The target is molybdopterin adenylyltransferase from Actinomycetes: MSYDLTGTGARIIVVNDRVISGERSDKAGPAARARIEEAGLSPVDLAVVAEDAGQVRTALAAALETPARLVLVLGGTGFNRRDRVPEEVRAVIEVELPGIAEQIRAHGLENTPLSSLSREVVGVTSRDAHGALVVASPGSRGGASDTLDVVVPLLPHVLAQLDEE

The starting binder is an antibody Fv: VH: EVQLVESGGGLVQPGGSLRLSCAASGFTRSNKKMNWVRQAPGKGLEWVSYISGNGSIIYYADSVKGRFTISRDNAKNSLYLQMNSLRAEDTAVYYCAREDYTEDDSEIWDHWGQGTLVTVSS VL: DIQLTQSPSSLSASVGDRVTITCQASQDIYSDLNWYQQKPGKAPKLLIYDATSLQTGVPSRFSGSGSGTDFTFTISSLQPEDIATYYCQQNLITSGYTFGGGTKVEIK

Co-folded model of the target and the binder:
């Protein structure tokens, strides 16, 4: 039995001060949305917020009020003062899946040694069919692509397990 | 220096099969996303197939779905295109191309092979 | 699939002329459009990425502009070595990368 992703919703939260200020266009968000839609998920909604713990928290709360089963947070995974995404994601997950985060870093290492500096976090918000997979990912287009190379193939298995009752 | 070299082209009858290879060299880490692109004589570029770096995501152009299979062997830095049930309209030069990202986070196809000719003719 | 309509299909111009080629996408592709040059018997060569950015080593007479659905490629002063076919390519939708039909540029 395979889990069908058709009609499964997703939410993307882009965390990037330079996109908010207009200094830089968002390369990662539209590409990530396209990749998630190509995998069969719909609707896929995109929000952009500043590198600010409060804005990240508010965007996560808004995403988790929807039926979305995948919440992808792009950016804020370094270790400077403004990189708070891992902490905010941990605050909303019930069960952390560190093996997936390790796969994402390992896959990223195939493209850059800097993948070791990223603090990806992956987990589920509850242990039932209301649960969503929440993923803290590097914010670059390449980093988001590496994340989705790992996450998209695993998502049917994650949701099947959550829906098992 | 990154180099891509295609091989395996040749003359084949309609209904036949060929396996193309693309050997990559000149880099220490590469599970880069890869594509096959073809160009019929006197015609434009046509995308054929895509494979993600770890091989988990694969796409095909509608014109080749069910007949062509893309695969990769990252231990050998090699990309393959198995072409079955070949037709006259598959006659083309086949290129492999590597995706990469610029420092400003733009996706580019920065390296292309020189191509291998496939001719499908009775 | 995203269709890319490239115009014109061919053109002839004199050395020193300004040459303009257009590419129109069937839907919004933001700035995810690249321009390639292909000389006979050779692989395509990337000239412009992200609609407007010049690839390393490419002469400054080449430029790109536009976003969304309407894109323009310009050679400010055509040189004899610019005889080639030029292609636009969208790279937003991975499940169906597409190229424009090409524009053959000749010297007259």
């Amino acid at each position: 039995m395979s889990y069908d992703l058709t009609g499964t919703g997703a939410r993307i939260i882009v965390v990037n001060d330079r996109v908010i200020s207009g200094e830089r266009s968002d390369k990662a968000g539209p590409a990530a949305r396209a990749r998630i839609e190509e995998a069969g998920l719909s609707p896929v909604d995109l929000a952009v917020v500043a590198e600010d713990a409060g804005q990240v928290r508010t965007a996560l709360a808004a995403a988790l009020e929807t039926p979305a089963r995948l919440v992808l947070v792009l950016g804020g995974t370094g270790f400077n003062r403004r990189d708070r995404v891992p902490e905010e994601v941990r605050a909303v997950i019930e069960v952390e899946l560190p093996g997936i985060a390790e796969q994402i870093r390992a896959h990223g290492l195939e493209n850059t040694p800097l993948s070791s500096l990223s603090r990806e976090v992956v987990g589920v918000t509850s242990r039932d069919a209301h649960g969503a997979l929440v993923v803290a990912s590097p914010g670059s287009r390449g980093g988001a692509s590496d994340t989705l190379d790992v996450v998209v193939p695993l998502l049917p298995h994650v949701l099947a397990q959550l829906d098992e009752e | 220096e990154v180099q891509l070299v295609e091989s395996g082209g040749g003359l084949v009858q309609p209904g036949g099969s060929l396996r193309l290879s693309c050997a990559a060299s000149g880099f220490t880490r590469s599970n880069k996303k890869m594509n096959w692109v073809r160009q019929a004589p006197g015609k434009g570029l046509e995308w054929v197939s895509y494979i993600s770096g770890n091989g988990s995501i694969i796409y095909y152009a509608d014109s080749v779905k069910g007949r062509f299979t893309i695969s990769r062997d990252n231990a050998k830095n090699s990309l393959y295109l198995q072409m079955n049930s070949l037709r006259a309209e598959d006659t083309a030069v086949y290129y492999c191309a590597r995706e990469d990202y610029t420092e400003d986070d733009s996706e580019i196809w920065d390296h292309w092979g020189q191509g291998t000719l496939v001719t499908v003719s009775s | 699939d995203i269709q890319l309509t490239q115009s014109p299909s061919s053109l002839s111009a004199s050395v020193g002329d300004r040459v303009t080629i257009t590419c129109q996408a069937s839907q919004d592709i933001y700035s995810d459009l690249n321009w390639y040059q292909q000389k006979p018997g050779k692989a395509p060569k990337l000239l412009i990425y992200d609609a407007t950015s010049l690839q390393t080593g490419v002469p400054s007479r080449f430029s790109g502009s536009g976003s969304g659905t309407d894109f323009t490629f310009t050679i400010s002063s055509l040189q004899p070595e610019d005889i080639a076919t030029y292609y636009c390519q969208q790279n937003l939708i991975t499940s169906g990368y597409t190229f424009g039909g090409g524009t053959k540029v000749e010297i007259k």

The site is largely helical. It includes a stretch from Lys27 to Glu38, a patch around His107 and Glu110, and a stretch from Arg141 through the acidic Asp146 and Asp149 to Pro153. Binder residues are marked VH or VL, unmarked residues are the target's, and numbering is sequential along each chain. All structures and binding effects described here are computed, not measured. Each mutant is made from, and compared with, the incumbent, the best design so far.

## Mutant 1: Tyrosines in three loops

As a result of mutating VH Lys32, VH Lys33, VH Asn54 and VL Asp32, each to Tyr, predicted affinity falls sharply. VH Lys33 gives up its salt bridge with Asp149, and VL Asp32 its salt bridge with Arg141. The pose shifts: VH gains hydrogen bonds around Glu110 while VL loses those to Glu38. The lost charge pairs may matter, but no single mutation can be blamed.

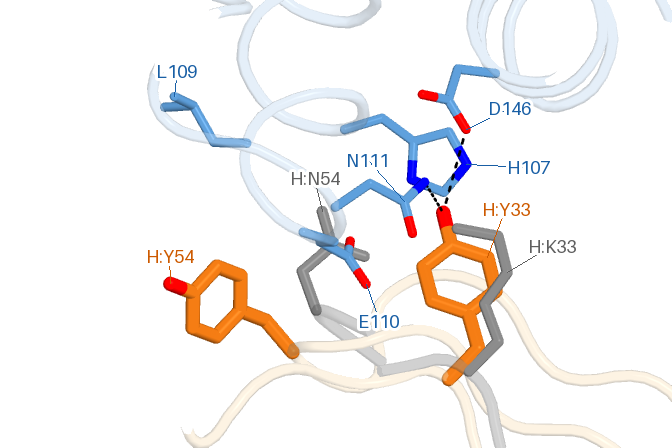
VH Lys33 to Tyr and VH Asn54 to Tyr near Glu110, Asn111 and Asp146, with the old binder overlaid on the new pose (old side chains gray, new orange, target blue). The close-ups each come from a single predicted structure, whose polar contacts are dashed; the discussion ignores those that don't recur across predictions.

## Mutant 2: VH position 33

Judged against the incumbent, the VH Lys33 to Arg mutant has a looser predicted hold. In CDR-H1, arginine keeps lysine's bonds to Ser145 and Asp149, remains near the like-charged Arg35, and adds a salt bridge with Asp146. These contacts do not explain the decline.

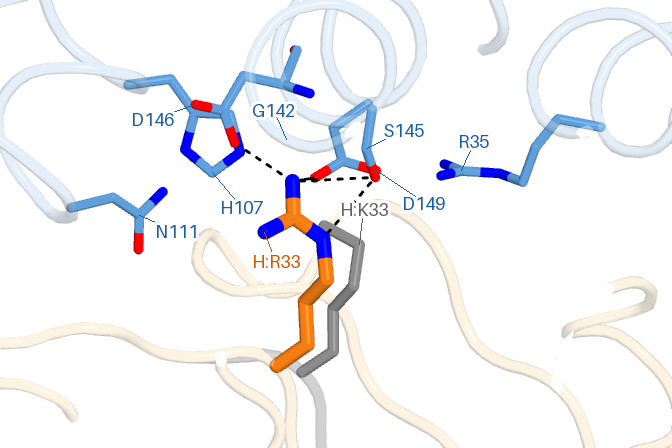
VH Lys33 to Arg, with Arg35, Ser145, Asp146 and Asp149.

## Mutant 3: VH position 31

The binder is altered by VH Asn31 to Ser, and its predicted grip stays about as it was. Serine still lies against Glu110 but lacks asparagine's hydrogen bond, which therefore seems dispensable. The starting design remains the incumbent.

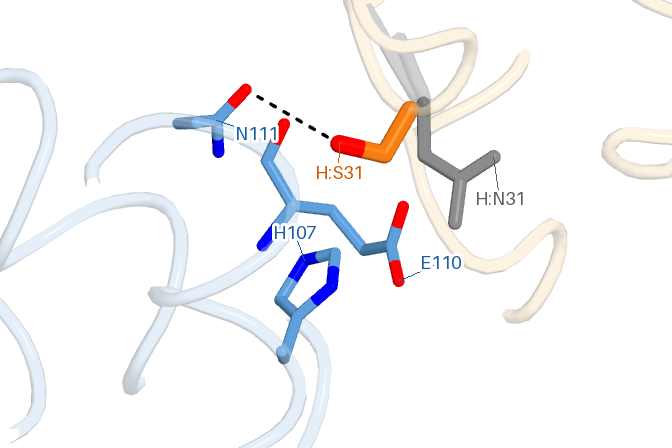
VH Asn31 to Ser, with His107, Glu110 and Asn111.

## Mutant 4: VH position 107

The VH Glu107 to Leu substitution enhances predicted affinity. In CDR-H3, a salt bridge with Arg141 gives way to packing against the same residue. Arginine offers nonpolar surface as well as charge, and VL Asp32 already supplies a counter-charge, so leucine may cover it at a lower desolvation cost. This mutant becomes the incumbent.

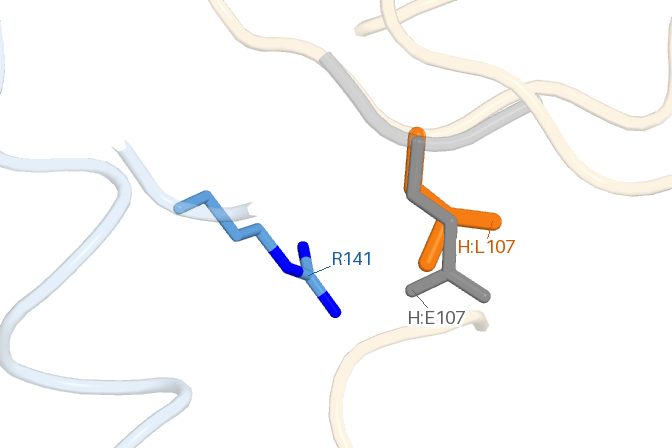
VH Glu107 to Leu beside Arg141.

## Mutant 5: VL position 31

As a result of VL Ser31 to Val, predicted affinity decreases. The CDR-L1 serine forms a hydrogen bond with Lys27, whereas valine has no hydroxyl and makes no lasting contact. VL Asp32 also loses a salt bridge with Lys27, and a new bond from VH Ser106 apparently fails to compensate.

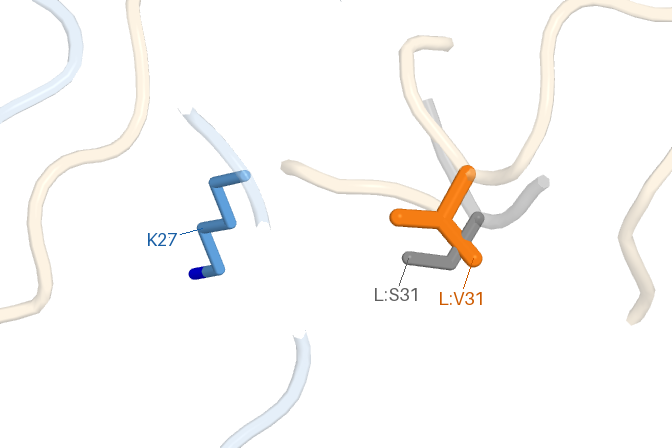
VL Ser31 to Val beside Lys27.

## Mutant 6: VL position 93

Judged against the incumbent, the VL Ile93 to Tyr mutant has a firmer predicted hold. The CDR-L3 isoleucine only grazes Ala34, while tyrosine rests against both Ala34 and Glu38. The backbone of VL Ser95 also regains a bond to Glu38. The ring probably fills underused space along the helix, and the mutation is carried forward.

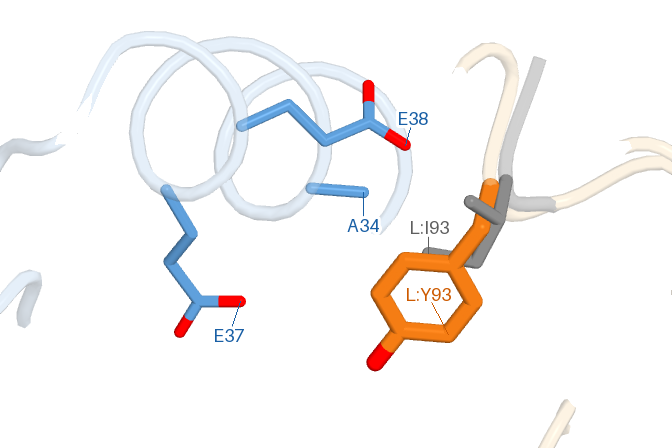
VL Ile93 to Tyr, with Ala34, Glu37 and Glu38.

## Mutant 7: CDR-H1 and CDR-H3

The binder is altered by VH Arg29 to Leu, VH Asn31 to Arg, VH Asp104 to Asn and VH Leu107 to Ser. Its predicted grip is thereby loosened. VH Arg31 bonds to the backbone of Glu110, but VH Leu29 has no stable contact, VH Asn104 loses the backbone bond to Arg24, and VH Ser107 scarcely reaches Arg141. Uncovering Arg141 is a plausible cost, although it is not isolated here.

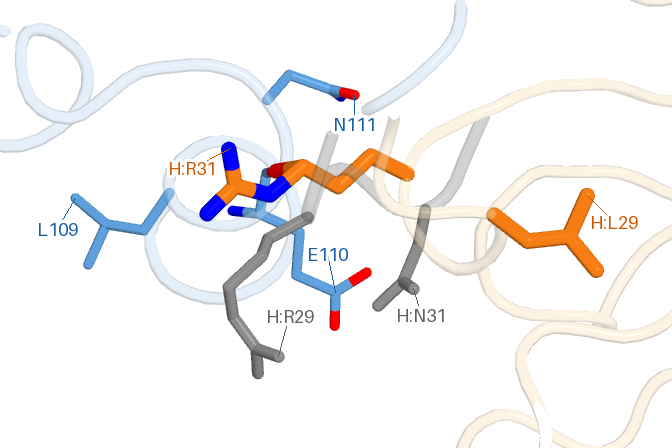
VH Asn31 to Arg and VH Arg29 to Leu, with Leu109, Glu110 and Asn111.

## Mutant 8: VL position 91

The VL Asn91 to Leu substitution is roughly neutral for predicted affinity. This CDR-L3 residue bonds to Arg141 through its backbone, which leucine does equally well. The incumbent stands.

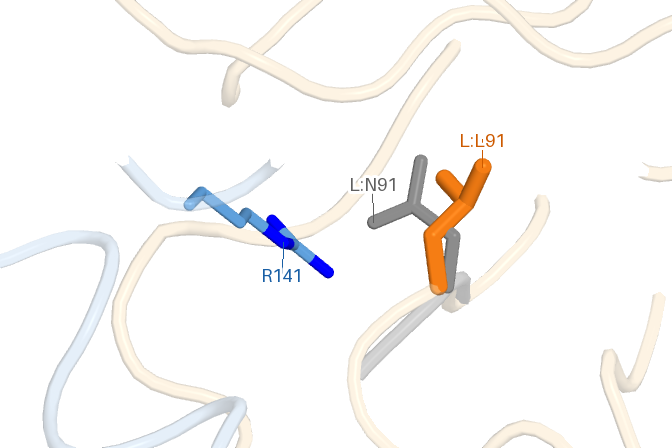
VL Asn91 to Leu beside Arg141.

## Mutant 9: VH position 57

As a result of VH Ile57 to Glu, predicted affinity decreases. The CDR-H2 residue trades contact with Pro153 for a salt bridge with Arg35. Its carboxylate also lies against Asp149, where repulsion may outweigh the new pairing.

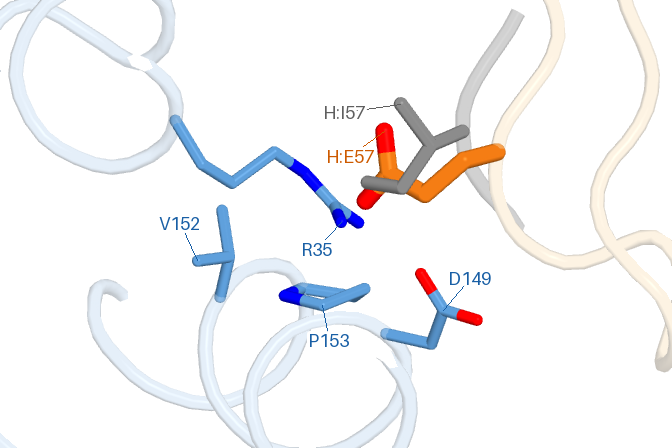
VH Ile57 to Glu, with Arg35, Asp149 and Pro153.

## Mutant 10: CDR-H1, CDR-H2 and CDR-L3

Judged against the incumbent, the mutant combining VH Asn31 to Ser, VH Lys33 to Arg, VH Gly53 to Lys and VL Asn91 to Leu has a firmer predicted hold. Where glycine made only glancing contact, VH Lys53 forms a salt bridge with Asp146 and hydrogen bonds to Asn111 and the backbone of His107. VH Arg33 pairs with Asp146 and Asp149, VH Ser31 only brushes Glu110, and VL Leu91 keeps its backbone bond. VL Thr94 gains a bond to Arg35.

The other three mutations were neutral or unfavorable singly, so VH Lys53 is a tempting explanation. It is not tested alone, however, and the mutations may depend on one another. All four are carried forward.

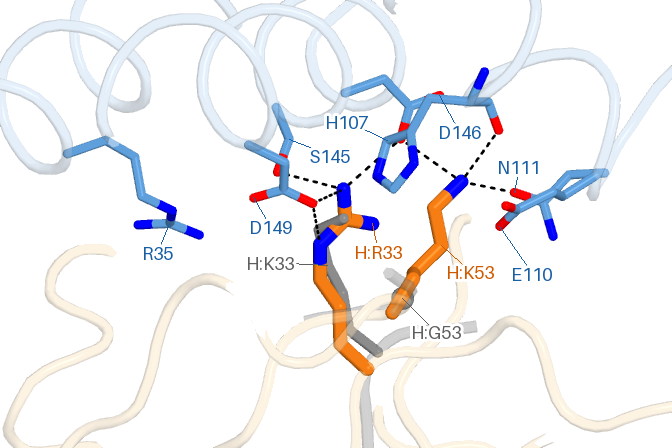
VH Lys33 to Arg and VH Gly53 to Lys, with His107, Asn111, Asp146 and Asp149.

## Mutant 11: CDR-H3, CDR-L2 and CDR-L3

The binder is altered by VH Tyr101 to Ala, VH Ser106 to Asp, VL Asp50 to Thr and VL Tyr93 to His. Its predicted grip is greatly loosened. VH Ala101 loses the ring's contact with Arg141 and Gly142. VL Thr50 loses the salt bridge with Lys27, though VH Asp106 forms one. VL His93 still touches Ala34 and bonds to Glu38. Lost aromatic packing may contribute, but the effects cannot be separated.

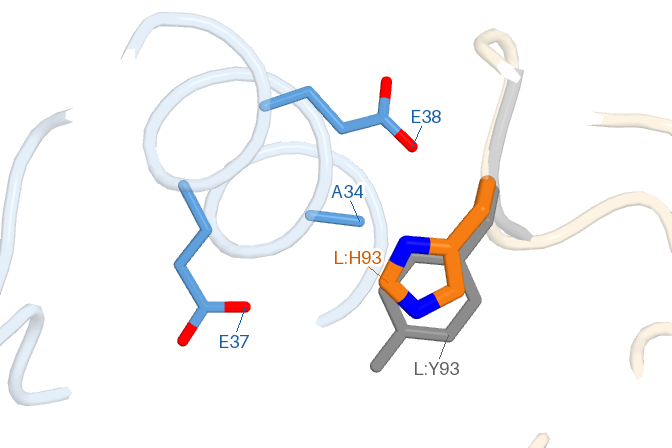
VL Tyr93 to His, with Ala34, Glu37 and Glu38.

## Mutant 12: VL position 30

The VL Tyr30 to Phe substitution leaves predicted affinity about the same. Either ring lies against Pro30, suggesting that the hydroxyl adds little. The incumbent is retained.

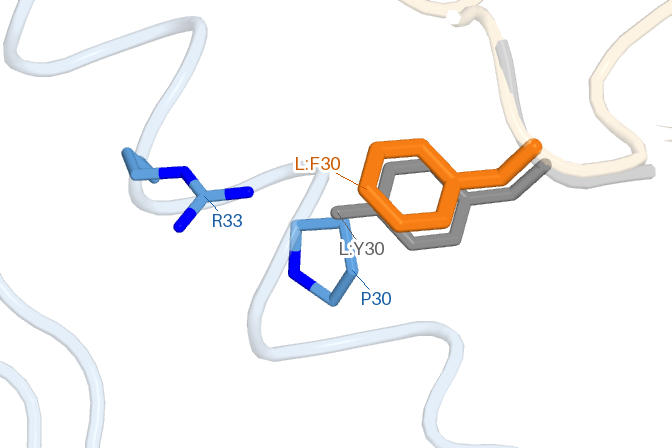
VL Tyr30 to Phe, with Pro30 and Arg33.

## Mutant 13: VH position 107

As a result of VH Leu107 to Phe, predicted affinity decreases. Phenylalanine still contacts Arg141, but VH Tyr101 no longer does and instead meets Asn111. The larger side chain may crowd its neighbor aside.

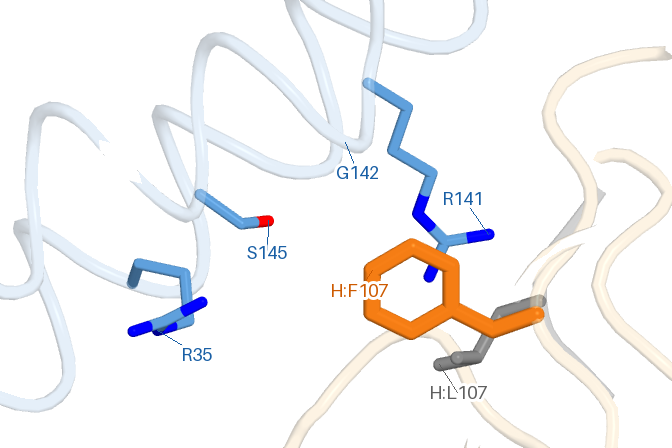
VH Leu107 to Phe, with Arg141, Gly142 and Ser145.

## Mutant 14: VL position 32

Judged against the incumbent, the VL Asp32 to Tyr mutant has a predicted hold neither firmer nor looser. Tyrosine gives up the salt bridge with Arg141 but lies against Lys27, Pro30 and Arg141 and bonds to the backbone of Lys27. Packing apparently offsets the lost charge pair, and the incumbent stays.

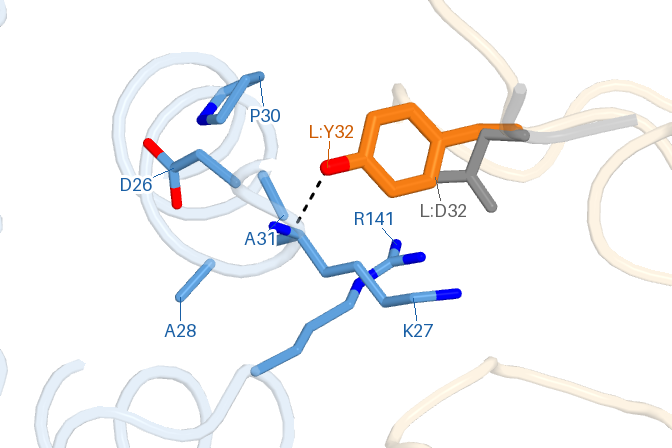
VL Asp32 to Tyr, with Lys27, Pro30 and Arg141.

## The resulting design

The best design overall is mutant 10: VH: EVQLVESGGGLVQPGGSLRLSCAASGFTRSSKRMNWVRQAPGKGLEWVSYISKNGSIIYYADSVKGRFTISRDNAKNSLYLQMNSLRAEDTAVYYCAREDYTEDDSLIWDHWGQGTLVTVSS VL: DIQLTQSPSSLSASVGDRVTITCQASQDIYSDLNWYQQKPGKAPKLLIYDATSLQTGVPSRFSGSGSGTDFTFTISSLQPEDIATYYCQQLLYTSGYTFGGGTKVEIK

It carries VH Ser31, VH Arg33, VH Lys53, VH Leu107, VL Leu91 and VL Tyr93. Its interface is modelled with confidence, and its predicted binding is far better than that of the starting design.

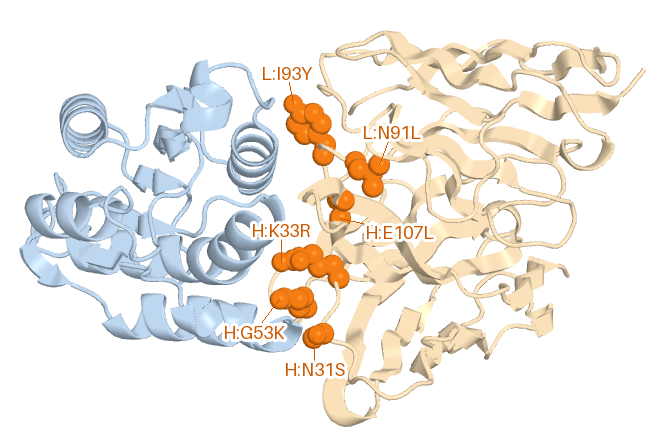
The final complex, with the target pale blue, the binder pale orange and the changed side chains as orange spheres.

## What the target favors

The predictions favor a mid-sized aliphatic side chain at VH 107 against Arg141, and tyrosine at VL 93 against Ala34 and Glu38. They favor a small polar residue at VL 31, near Lys27. Basic residues at VH 33 and VH 53 suit Asp146 and Asp149, although arginine at VH 33 is supported only in combination. VH Tyr101 and VL Asp50 appear worth keeping, on evidence from a combined mutant alone.

There is latitude at VH 31 (Asn or Ser), VL 30 (Tyr or Phe), VL 32 (Asp or Tyr) and VL 91 (Asn or Leu). The predictions disfavor glutamate at VH 57 beside Asp149, glutamate or phenylalanine at VH 107, valine at VL 31, and wholesale replacement of charged interface residues with tyrosine.